The target is a flavin reductase from Micromonospora, or possibly one domain of it.

Target sequence: MKPPEHLPSPPGWTCTGCGREWPCAVKQSQLLVEFGGARAALAVYLGSCLLAAARDLPGLQLERARNRFLGWLPRRPF

Starting nanobody, numbered sequentially along the chain: QVQLVETGGGLVQAGGSLRLSCAASGNIFGIGPMGWYRQAPGKQRELVAAIASDGLTKYADSVQGRFTISRDNAKNAVYLQMNSLTPEDTAVYFCNARVLLRDDYYRERRYWGQGTQVTVSS

Predicted complex (target, then binder):
């Protein structure tokens, strides 16, 4: 059996692996590991995801969406 | 499939400039951020610069003010203008793209180039 992937499911942007809002906590941890401290690159990627989500979810409030996609990023020296 | 090809590397004296180019061979629907990373001998690969599809840029502190990333969406290309080069900039430079592609569901794709050597002599 393959482990579940944690991807956004259109149109609602729930996680395919756990059903929570994407990016879910598991995906957030995976992204931090994959980017290896490259916070700027991760922020750019999540911004692209936010734009895609805004196209799928026309009622999405910008400030809440910014917090959902970007607000969890840890502060670090870069 | 998409391949990233870097060009523009080479040998340059300190204080000099180089312009790196990275072209995607193929169509990248849902193009996400592209960027440049570098890896010096004995060091971990590090981010140099990233650019979103809408033009938002981010830079590593060590290159801020000296390097400029740009992109040409019509050509599926990204560029890195490197000015005021120092021997500490010597590394293999890699182009990268990470995209979220939409079909029946979203898929993540990551692409890396083979790298181009930049050598800055004192």
């Amino acid at each position: 059996m393959k482990p579940p992937e944690h991807l956004p499911s259109p149109p609602g942007w729930t996680c395919t692996g756990c059903g929570r809002e994407w990016p879910c906590a598991v995906k957030q941890s995976q992204l931090l590991v994959e980017f290896g401290g490259a916070r700027a690159a991760l922020a750019v990627y999540l911004g692209s995801c936010l734009l895609a989500a805004a196209r799928d979810l026309p009622g999405l409030q910008l400030e809440r969406a910014r917090n959902r996609f970007l607000g969890w990023l840890p502060r670090r020296p870069f | 499939q998409v391949q990233l090809v870097e060009t523009g590397g080479g040998l340059v004296q300190a204080g000099g400039s180089l312009r790196l180019s990275c072209a995607a061979s193929g169509n990248i629907f849902g193009i996400g951020p592209m960027g440049w990373y570098r890896q010096a001998p004995g060091k971990q690969r590090e981010l140099v610069a990233a650019i979103a599809s809408d033009g938002l840029t981010k830079y590593a502190d060590s290159v801020q003010g000296r390097f400029t990333i740009s992109r040409d969406n019509a050509k599926n290309a990204v560029y890195l203008q490197m000015n005021s080069l120092t021997p500490e900039d010597t590394a293999v430079y890699f182009c990268n793209a990470r995209v979220l592609l939409r079909d029946d569901y979203y898929r993540e794709r990551r692409y890396w180039g083979q790298g181009t050597q930049v050598t800055v002599s004192s």

All structures and binding effects here are computed, not measured, and may be mistaken.

## Variant 1

Problem: The binder's Asp54 grazes the target's Leu51. Its Arg98 forms a salt bridge with target Glu34 and rests against Phe35 and Tyr45, close to the like-charged Lys27. What happens with tyrosine in place of Asp54 and aspartate in place of Arg98?

Solution: The variant is predicted to bind much more weakly than the starting design, which remains the running best. No reliable pose emerges. Aspartate probably repels Glu34, though the tyrosine may also contribute.

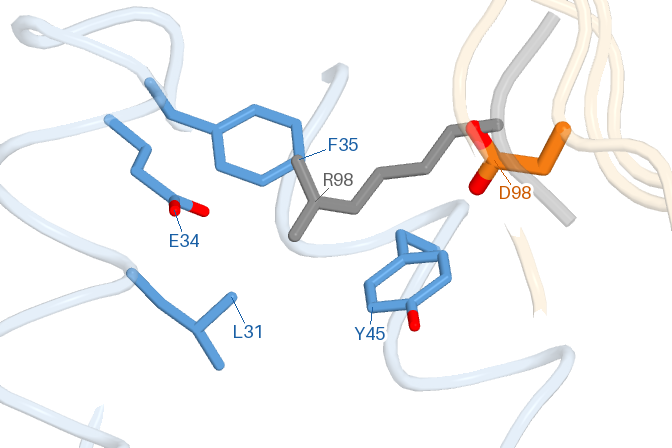
Aspartate in place of Arg98 near Leu31, Glu34, Phe35 and Tyr45, with the old side chain gray, the new one orange and target residues blue. Here and below, any dashes link polar atoms that lie close in one sampled model; some don't hold up in repeat predictions, and the text doesn't count them.

## Variant 2

Problem: In the binder's CDR3 loop, Arg102 touches target Pro10 and pairs with Asp56, while Arg110 pairs with target Glu34. What about tyrosine in place of Arg102 and asparagine in place of Arg110?

Solution: A large predicted loss follows, with no dependable pose. Neither neutral replacement can form a salt bridge, which may explain it.

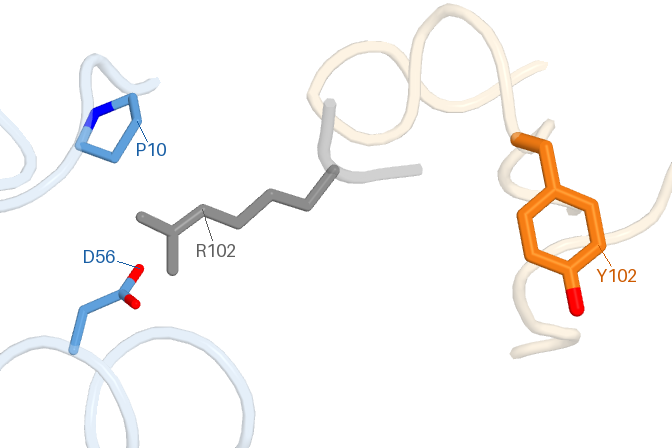
Tyrosine in place of Arg102, with target Pro10 and Asp56.

## Variant 3

Problem: The binder's Ala50 brushes target Ala41 and Val44, and its Arg102 pairs with target Asp56. How does it fare with glycine in place of Ala50 and isoleucine in place of Arg102?

Solution: It is predicted to bind more weakly, and its placement is uncertain. Isoleucine cannot pair with Asp56, and glycine may loosen the CDR2 loop.

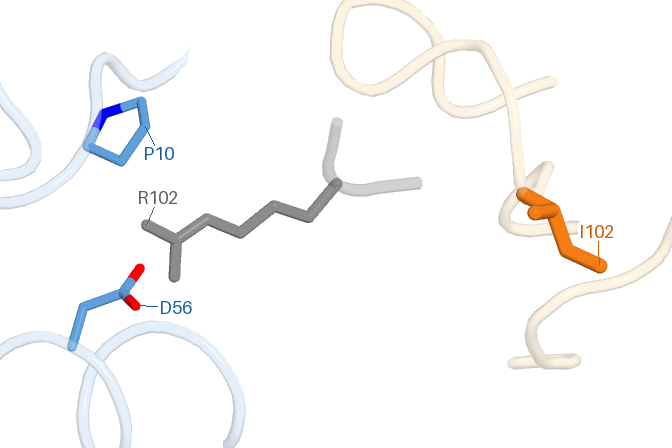
Isoleucine in place of Arg102, with target Pro10 and Asp56.

## Variant 4

Problem: In the binder's CDR1 loop, Gly30 has no lasting target contact and Gly32 just reaches target Ser48. What follows from arginine in place of Gly30 and leucine in place of Gly32?

Solution: The result is a large predicted gain, and both mutations enter the running best. Neither new side chain touches the target consistently. The binder's Pro33 now meets target Ser48 and its Ala52 meets Val44, while its Glu108 leaves Leu7. Replacing flexible glycines may steady the loop, but the contacts do not settle the cause.

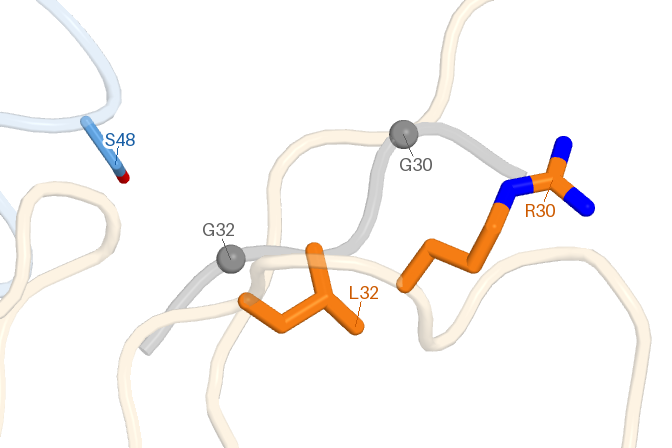
Arginine in place of Gly30 and leucine in place of Gly32, with target Ser48.

## Variant 5

Problem: The binder's Arg102 and Tyr106 both engage target Pro10 and Asp56, and Tyr106 also lies against Pro8 and Trp13. Its Glu108 pairs with target Lys27 and hydrogen-bonds to Tyr45. What about tyrosine in place of Arg102 and isoleucine in place of both Tyr106 and Glu108?

Solution: Predicted binding is much weaker, without a trustworthy pose. Isoleucine side chains cannot hydrogen-bond, so lost polar contacts are a plausible cause.

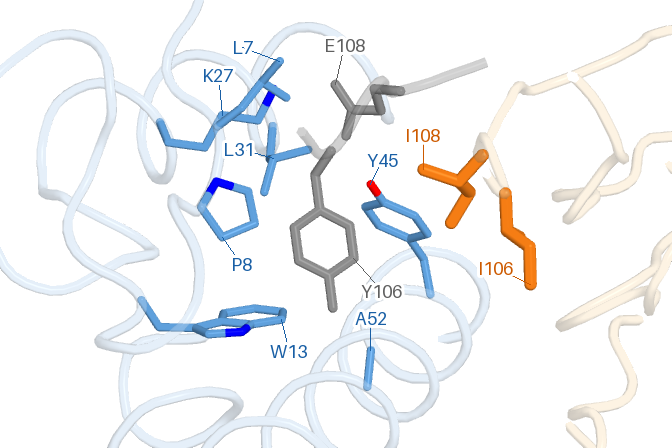
Isoleucine in place of Tyr106 and Glu108, with target Pro8, Trp13, Lys27 and Tyr45.

## Variant 6

Problem: The binder's Ser53 skims target Ser48, while its Arg102 and Tyr106 bond to target Asp56. What comes of aspartate in place of Ser53, glycine in place of Arg102 and glutamate in place of Tyr106?

Solution: The predicted loss is large, and the pose is unresolved. Asp56 would lose these partners and might face a repelling acid.

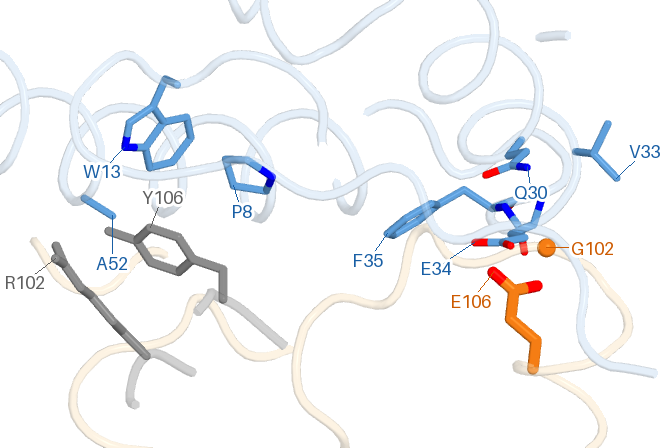
Glutamate in place of Tyr106 and glycine in place of Arg102, with target Pro8, Trp13 and Glu34.

## Variant 7

Problem: The binder's Leu100 nestles against target Pro8, Trp13 and Cys49, its Tyr106 shares that patch, and its Arg110 pairs with target Glu34. What happens with asparagine in place of Leu100, aspartate in place of Tyr106 and isoleucine in place of Arg110?

Solution: This variant is predicted to bind much more weakly and finds no convincing pose. Small polar residues probably suit the nonpolar patch poorly, and isoleucine cannot keep the salt bridge.

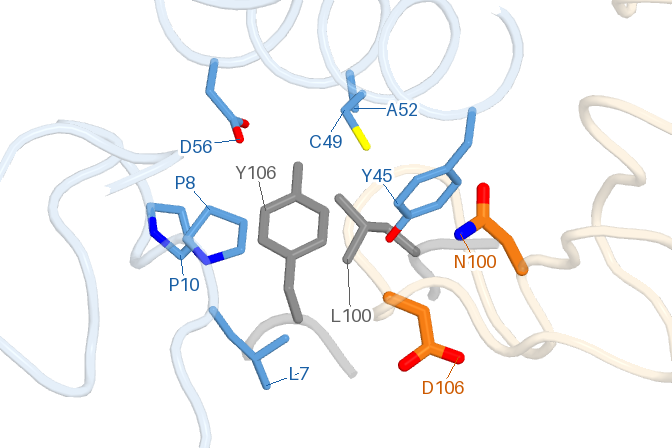
Aspartate in place of Tyr106 and asparagine in place of Leu100, with target Pro8, Pro10, Cys49 and Asp56.

## Variant 8

Problem: The binder's Pro33 touches target Val44 and Ser48, and its Glu108 bonds to target Lys27 and Tyr45. What about alanine in place of Pro33 and aspartate in place of Glu108?

Solution: There is a large predicted loss and no reliable pose. Aspartate keeps the charge but is one carbon shorter, and may fall short of its partners. The alanine's share is unknown.

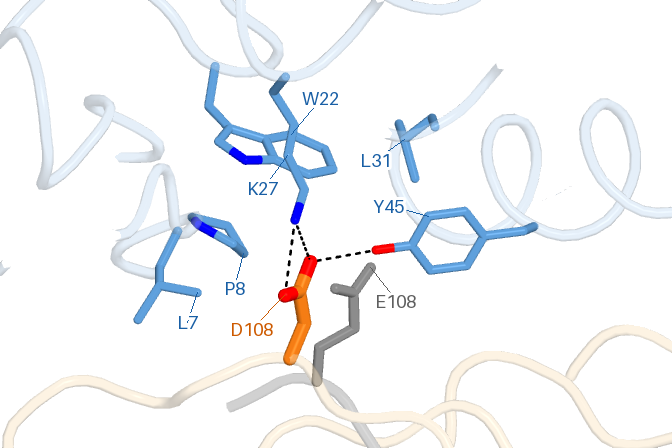
Aspartate in place of Glu108, with target Lys27, Leu31 and Tyr45.

## Variant 9

Problem: The binder's Ile51 grazes target Val44. Its Leu100 and Tyr106 cover target Pro8 and Trp13, with Tyr106 hydrogen-bonded to Asp56. How do leucine in place of Ile51, asparagine in place of Leu100 and phenylalanine in place of Tyr106 fare?

Solution: Binding is predicted to be much weaker, with placement unclear. Phenylalanine keeps the ring but lacks the hydroxyl, and asparagine makes a nonpolar contact polar. Either could matter.

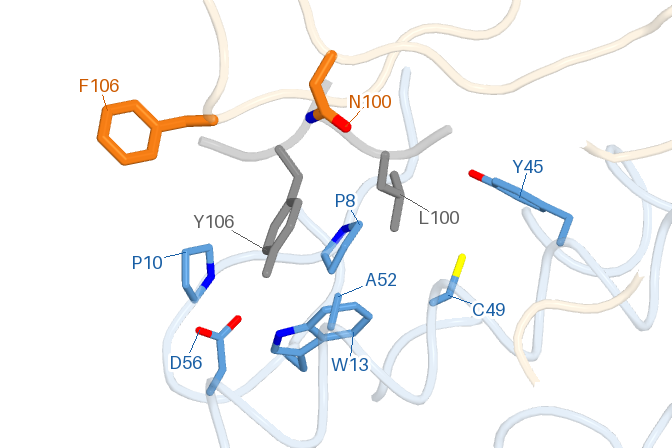
Phenylalanine in place of Tyr106 and asparagine in place of Leu100, with target Pro8, Trp13, Cys49 and Asp56.

## Variant 10

Problem: The binder's Ala52 touches target Val44, its Lys58 touches Ala40, and its Arg110 pairs with Glu34. What follows from methionine in place of Ala52, leucine in place of Lys58 and glutamate in place of Arg110?

Solution: Together they give a large predicted loss and no dependable pose. Glutamate would set like charges together at Glu34, and methionine may crowd the target helix.

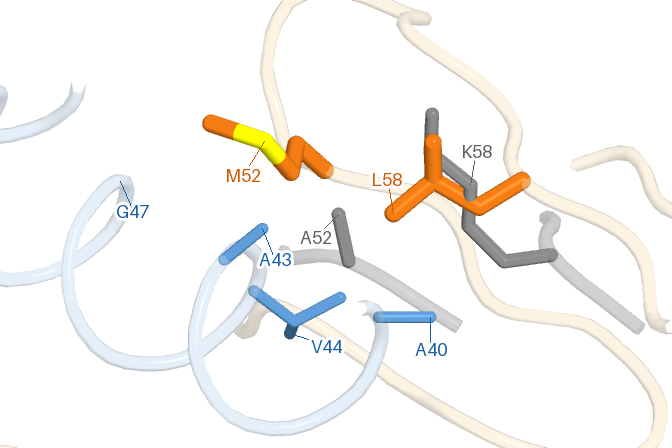
Methionine in place of Ala52 and leucine in place of Lys58, with target Ala40 and Val44.

## Variant 11

Problem: The binder's Val99 and Arg107 lightly touch target Tyr45 and Leu7, respectively, and its Arg102 pairs with Asp56. What about alanine in place of Val99, leucine in place of Arg102 and glutamine in place of Arg107?

Solution: The variant is predicted to bind much more weakly, and no pose is credible. The Asp56 salt bridge is the clearest casualty, though Arg102 is never mutated alone.

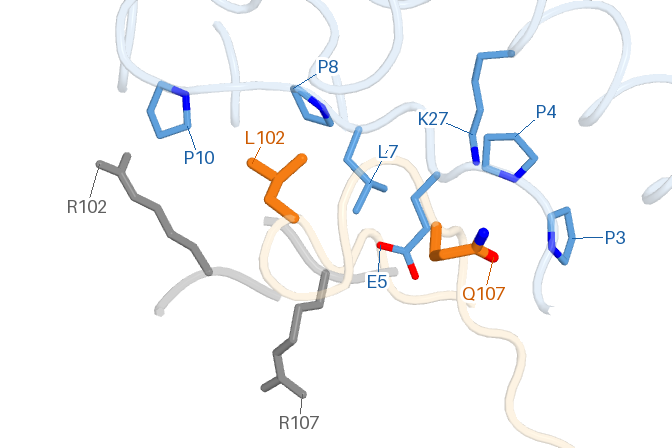
Leucine in place of Arg102 and glutamine in place of Arg107, with target Glu5, Leu7 and Pro10.

## Variant 12

Problem: The binder's Arg98 and Arg110 pair with target Glu34, and its Glu108 with target Lys27. What happens with histidine in place of both arginines and aspartate in place of Glu108?

Solution: A large predicted loss results, with an uncertain pose. All the replacements are shorter and histidine is mostly uncharged, so this network of charges probably comes apart.

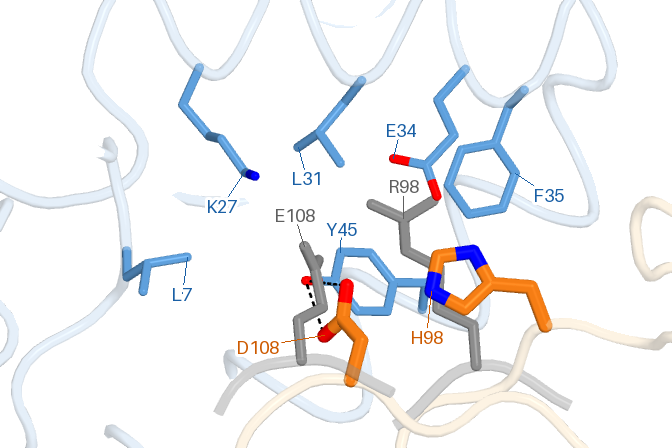
Histidine in place of Arg98 and aspartate in place of Glu108, with target Lys27, Glu34, Phe35 and Tyr45.

## Variant 13

Problem: The binder's Asp54 has no persistent target contact in the running best, while its Glu108 bonds to target Lys27 and Tyr45. What comes of serine in place of Asp54 and aspartate in place of Glu108?

Solution: Predicted binding is much weaker, without a settled pose. Since Asp54 has little contact to lose, suspicion falls on the shortened acid at 108, though it is not tested alone.

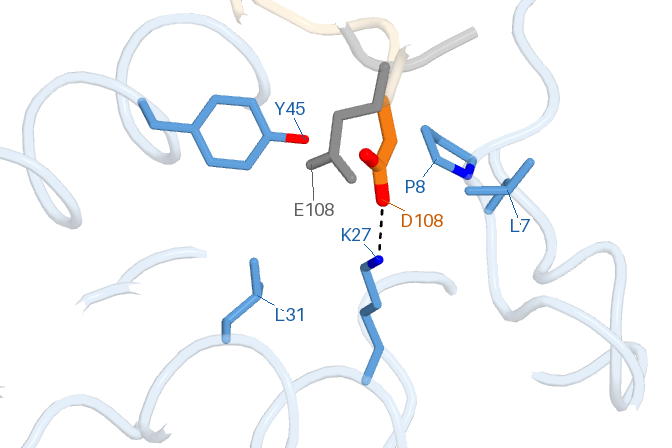
Aspartate in place of Glu108, with target Leu7, Lys27 and Tyr45.

## Variant 14

Problem: The binder's Arg98 engages target Glu34, Phe35 and Tyr45, and its Asp104 brushes target Pro10. How do isoleucine in place of Arg98 and phenylalanine in place of Asp104 fare?

Solution: They bring a large predicted loss and no reliable pose. Isoleucine might suit the aromatic neighbors, but like the other replacements at 98 it lacks arginine's reach and positive charge.

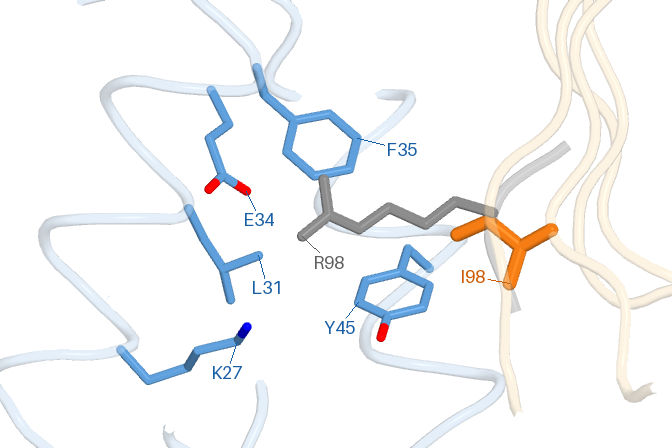
Isoleucine in place of Arg98, with target Lys27, Glu34, Phe35 and Tyr45.

## Variant 15

Problem: The binder's Pro33 touches target Val44 and Ser48, its Ser53 skims Ser48, and its Asp54 has no lasting contact. What about alanine in place of Pro33 and glutamate in place of both Ser53 and Asp54?

Solution: The variant is predicted to bind more tightly, and all three mutations join the running best. The pose shifts. Both glutamates form salt bridges with target Arg55, Glu53 makes a backbone hydrogen bond with Ser48, and Glu54 lies against Leu51.

The binder's Ala33 and Leu32 now meet target Tyr45, and Leu32 also touches Ser48 and forms a backbone hydrogen bond with it. The binder's Ala52 loosens from Val44, and its Leu100 leaves Pro8 and Trp13. Glutamate's reach toward Arg55 plausibly helps, but no mutation can take sole credit.

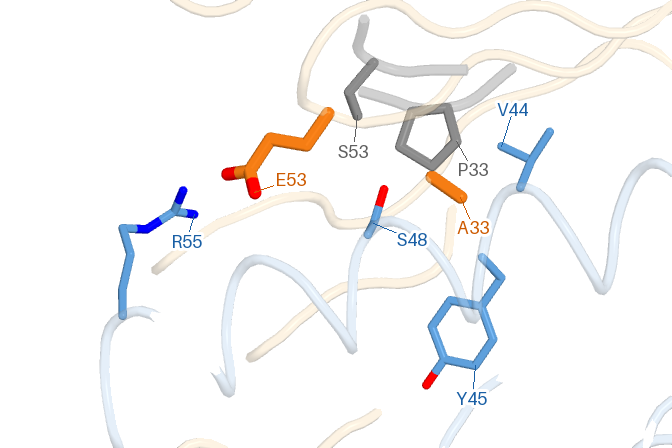
Alanine in place of Pro33 and glutamate in place of Ser53, with target Val44, Tyr45, Ser48 and Arg55.

## Variant 16

Problem: The binder's Arg30 sits near the like-charged target Arg55, its Ala52 grazes Val44 and Ser48, and its Arg107 rests against Leu7. What follows from phenylalanine in place of Arg30 and serine in place of both Ala52 and Arg107?

Solution: The predicted loss is large, and the pose is unresolved. Removing a repulsion might have helped, so the contacts explain this poorly, although serine may not reach Leu7.

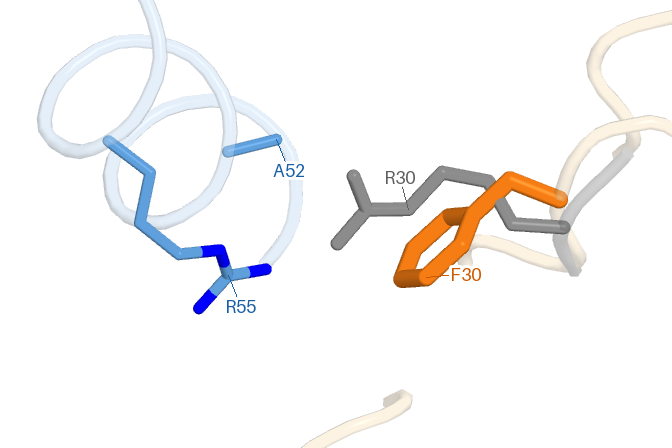
Phenylalanine in place of Arg30, with target Ala52 and Arg55.

## What the predictions favor

The best design overall is variant 15, carrying Arg30, Leu32, Ala33, Glu53 and Glu54. It is predicted to bind much more tightly than the start, with moderate confidence in the interface.

Final sequence: QVQLVETGGGLVQAGGSLRLSCAASGNIFRILAMGWYRQAPGKQRELVAAIAEEGLTKYADSVQGRFTISRDNAKNAVYLQMNSLTPEDTAVYFCNARVLLRDDYYRERRYWGQGTQVTVSS

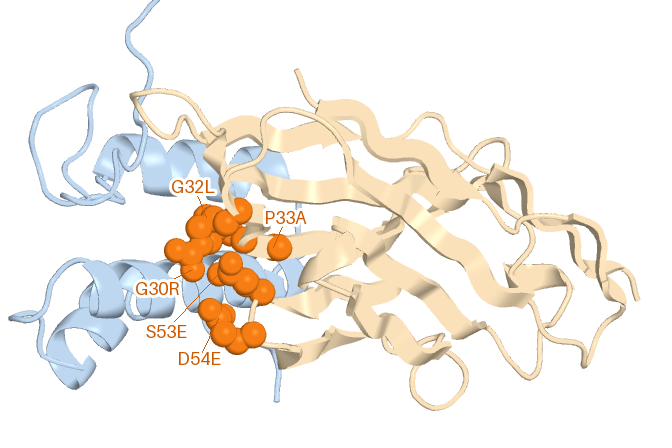
The whole final complex, with the target pale blue, the binder pale orange and side chains that differ from the start as orange spheres.

The predictions favor long, complementary charges: binder Arg98 for target Glu34, Glu108 for Lys27 and Tyr45, and Glu53 and Glu54 for Arg55. The binder's Arg109 also pairs with target Glu5. Along the target helix from Ala40 to Ser48, they favor nonpolar contact from binder Leu32, Ala33, Leu47, Ala50 and the stem of Lys58, with Tyr106 against target Pro10.

They disfavor shortening Glu108 or replacing Arg98. Variants that replace Leu100, Arg102, Tyr106 or Arg110 also give predicted losses, although those residues' contacts diminish or vanish in the final pose. Every variant combines mutations, so these preferences remain inferences.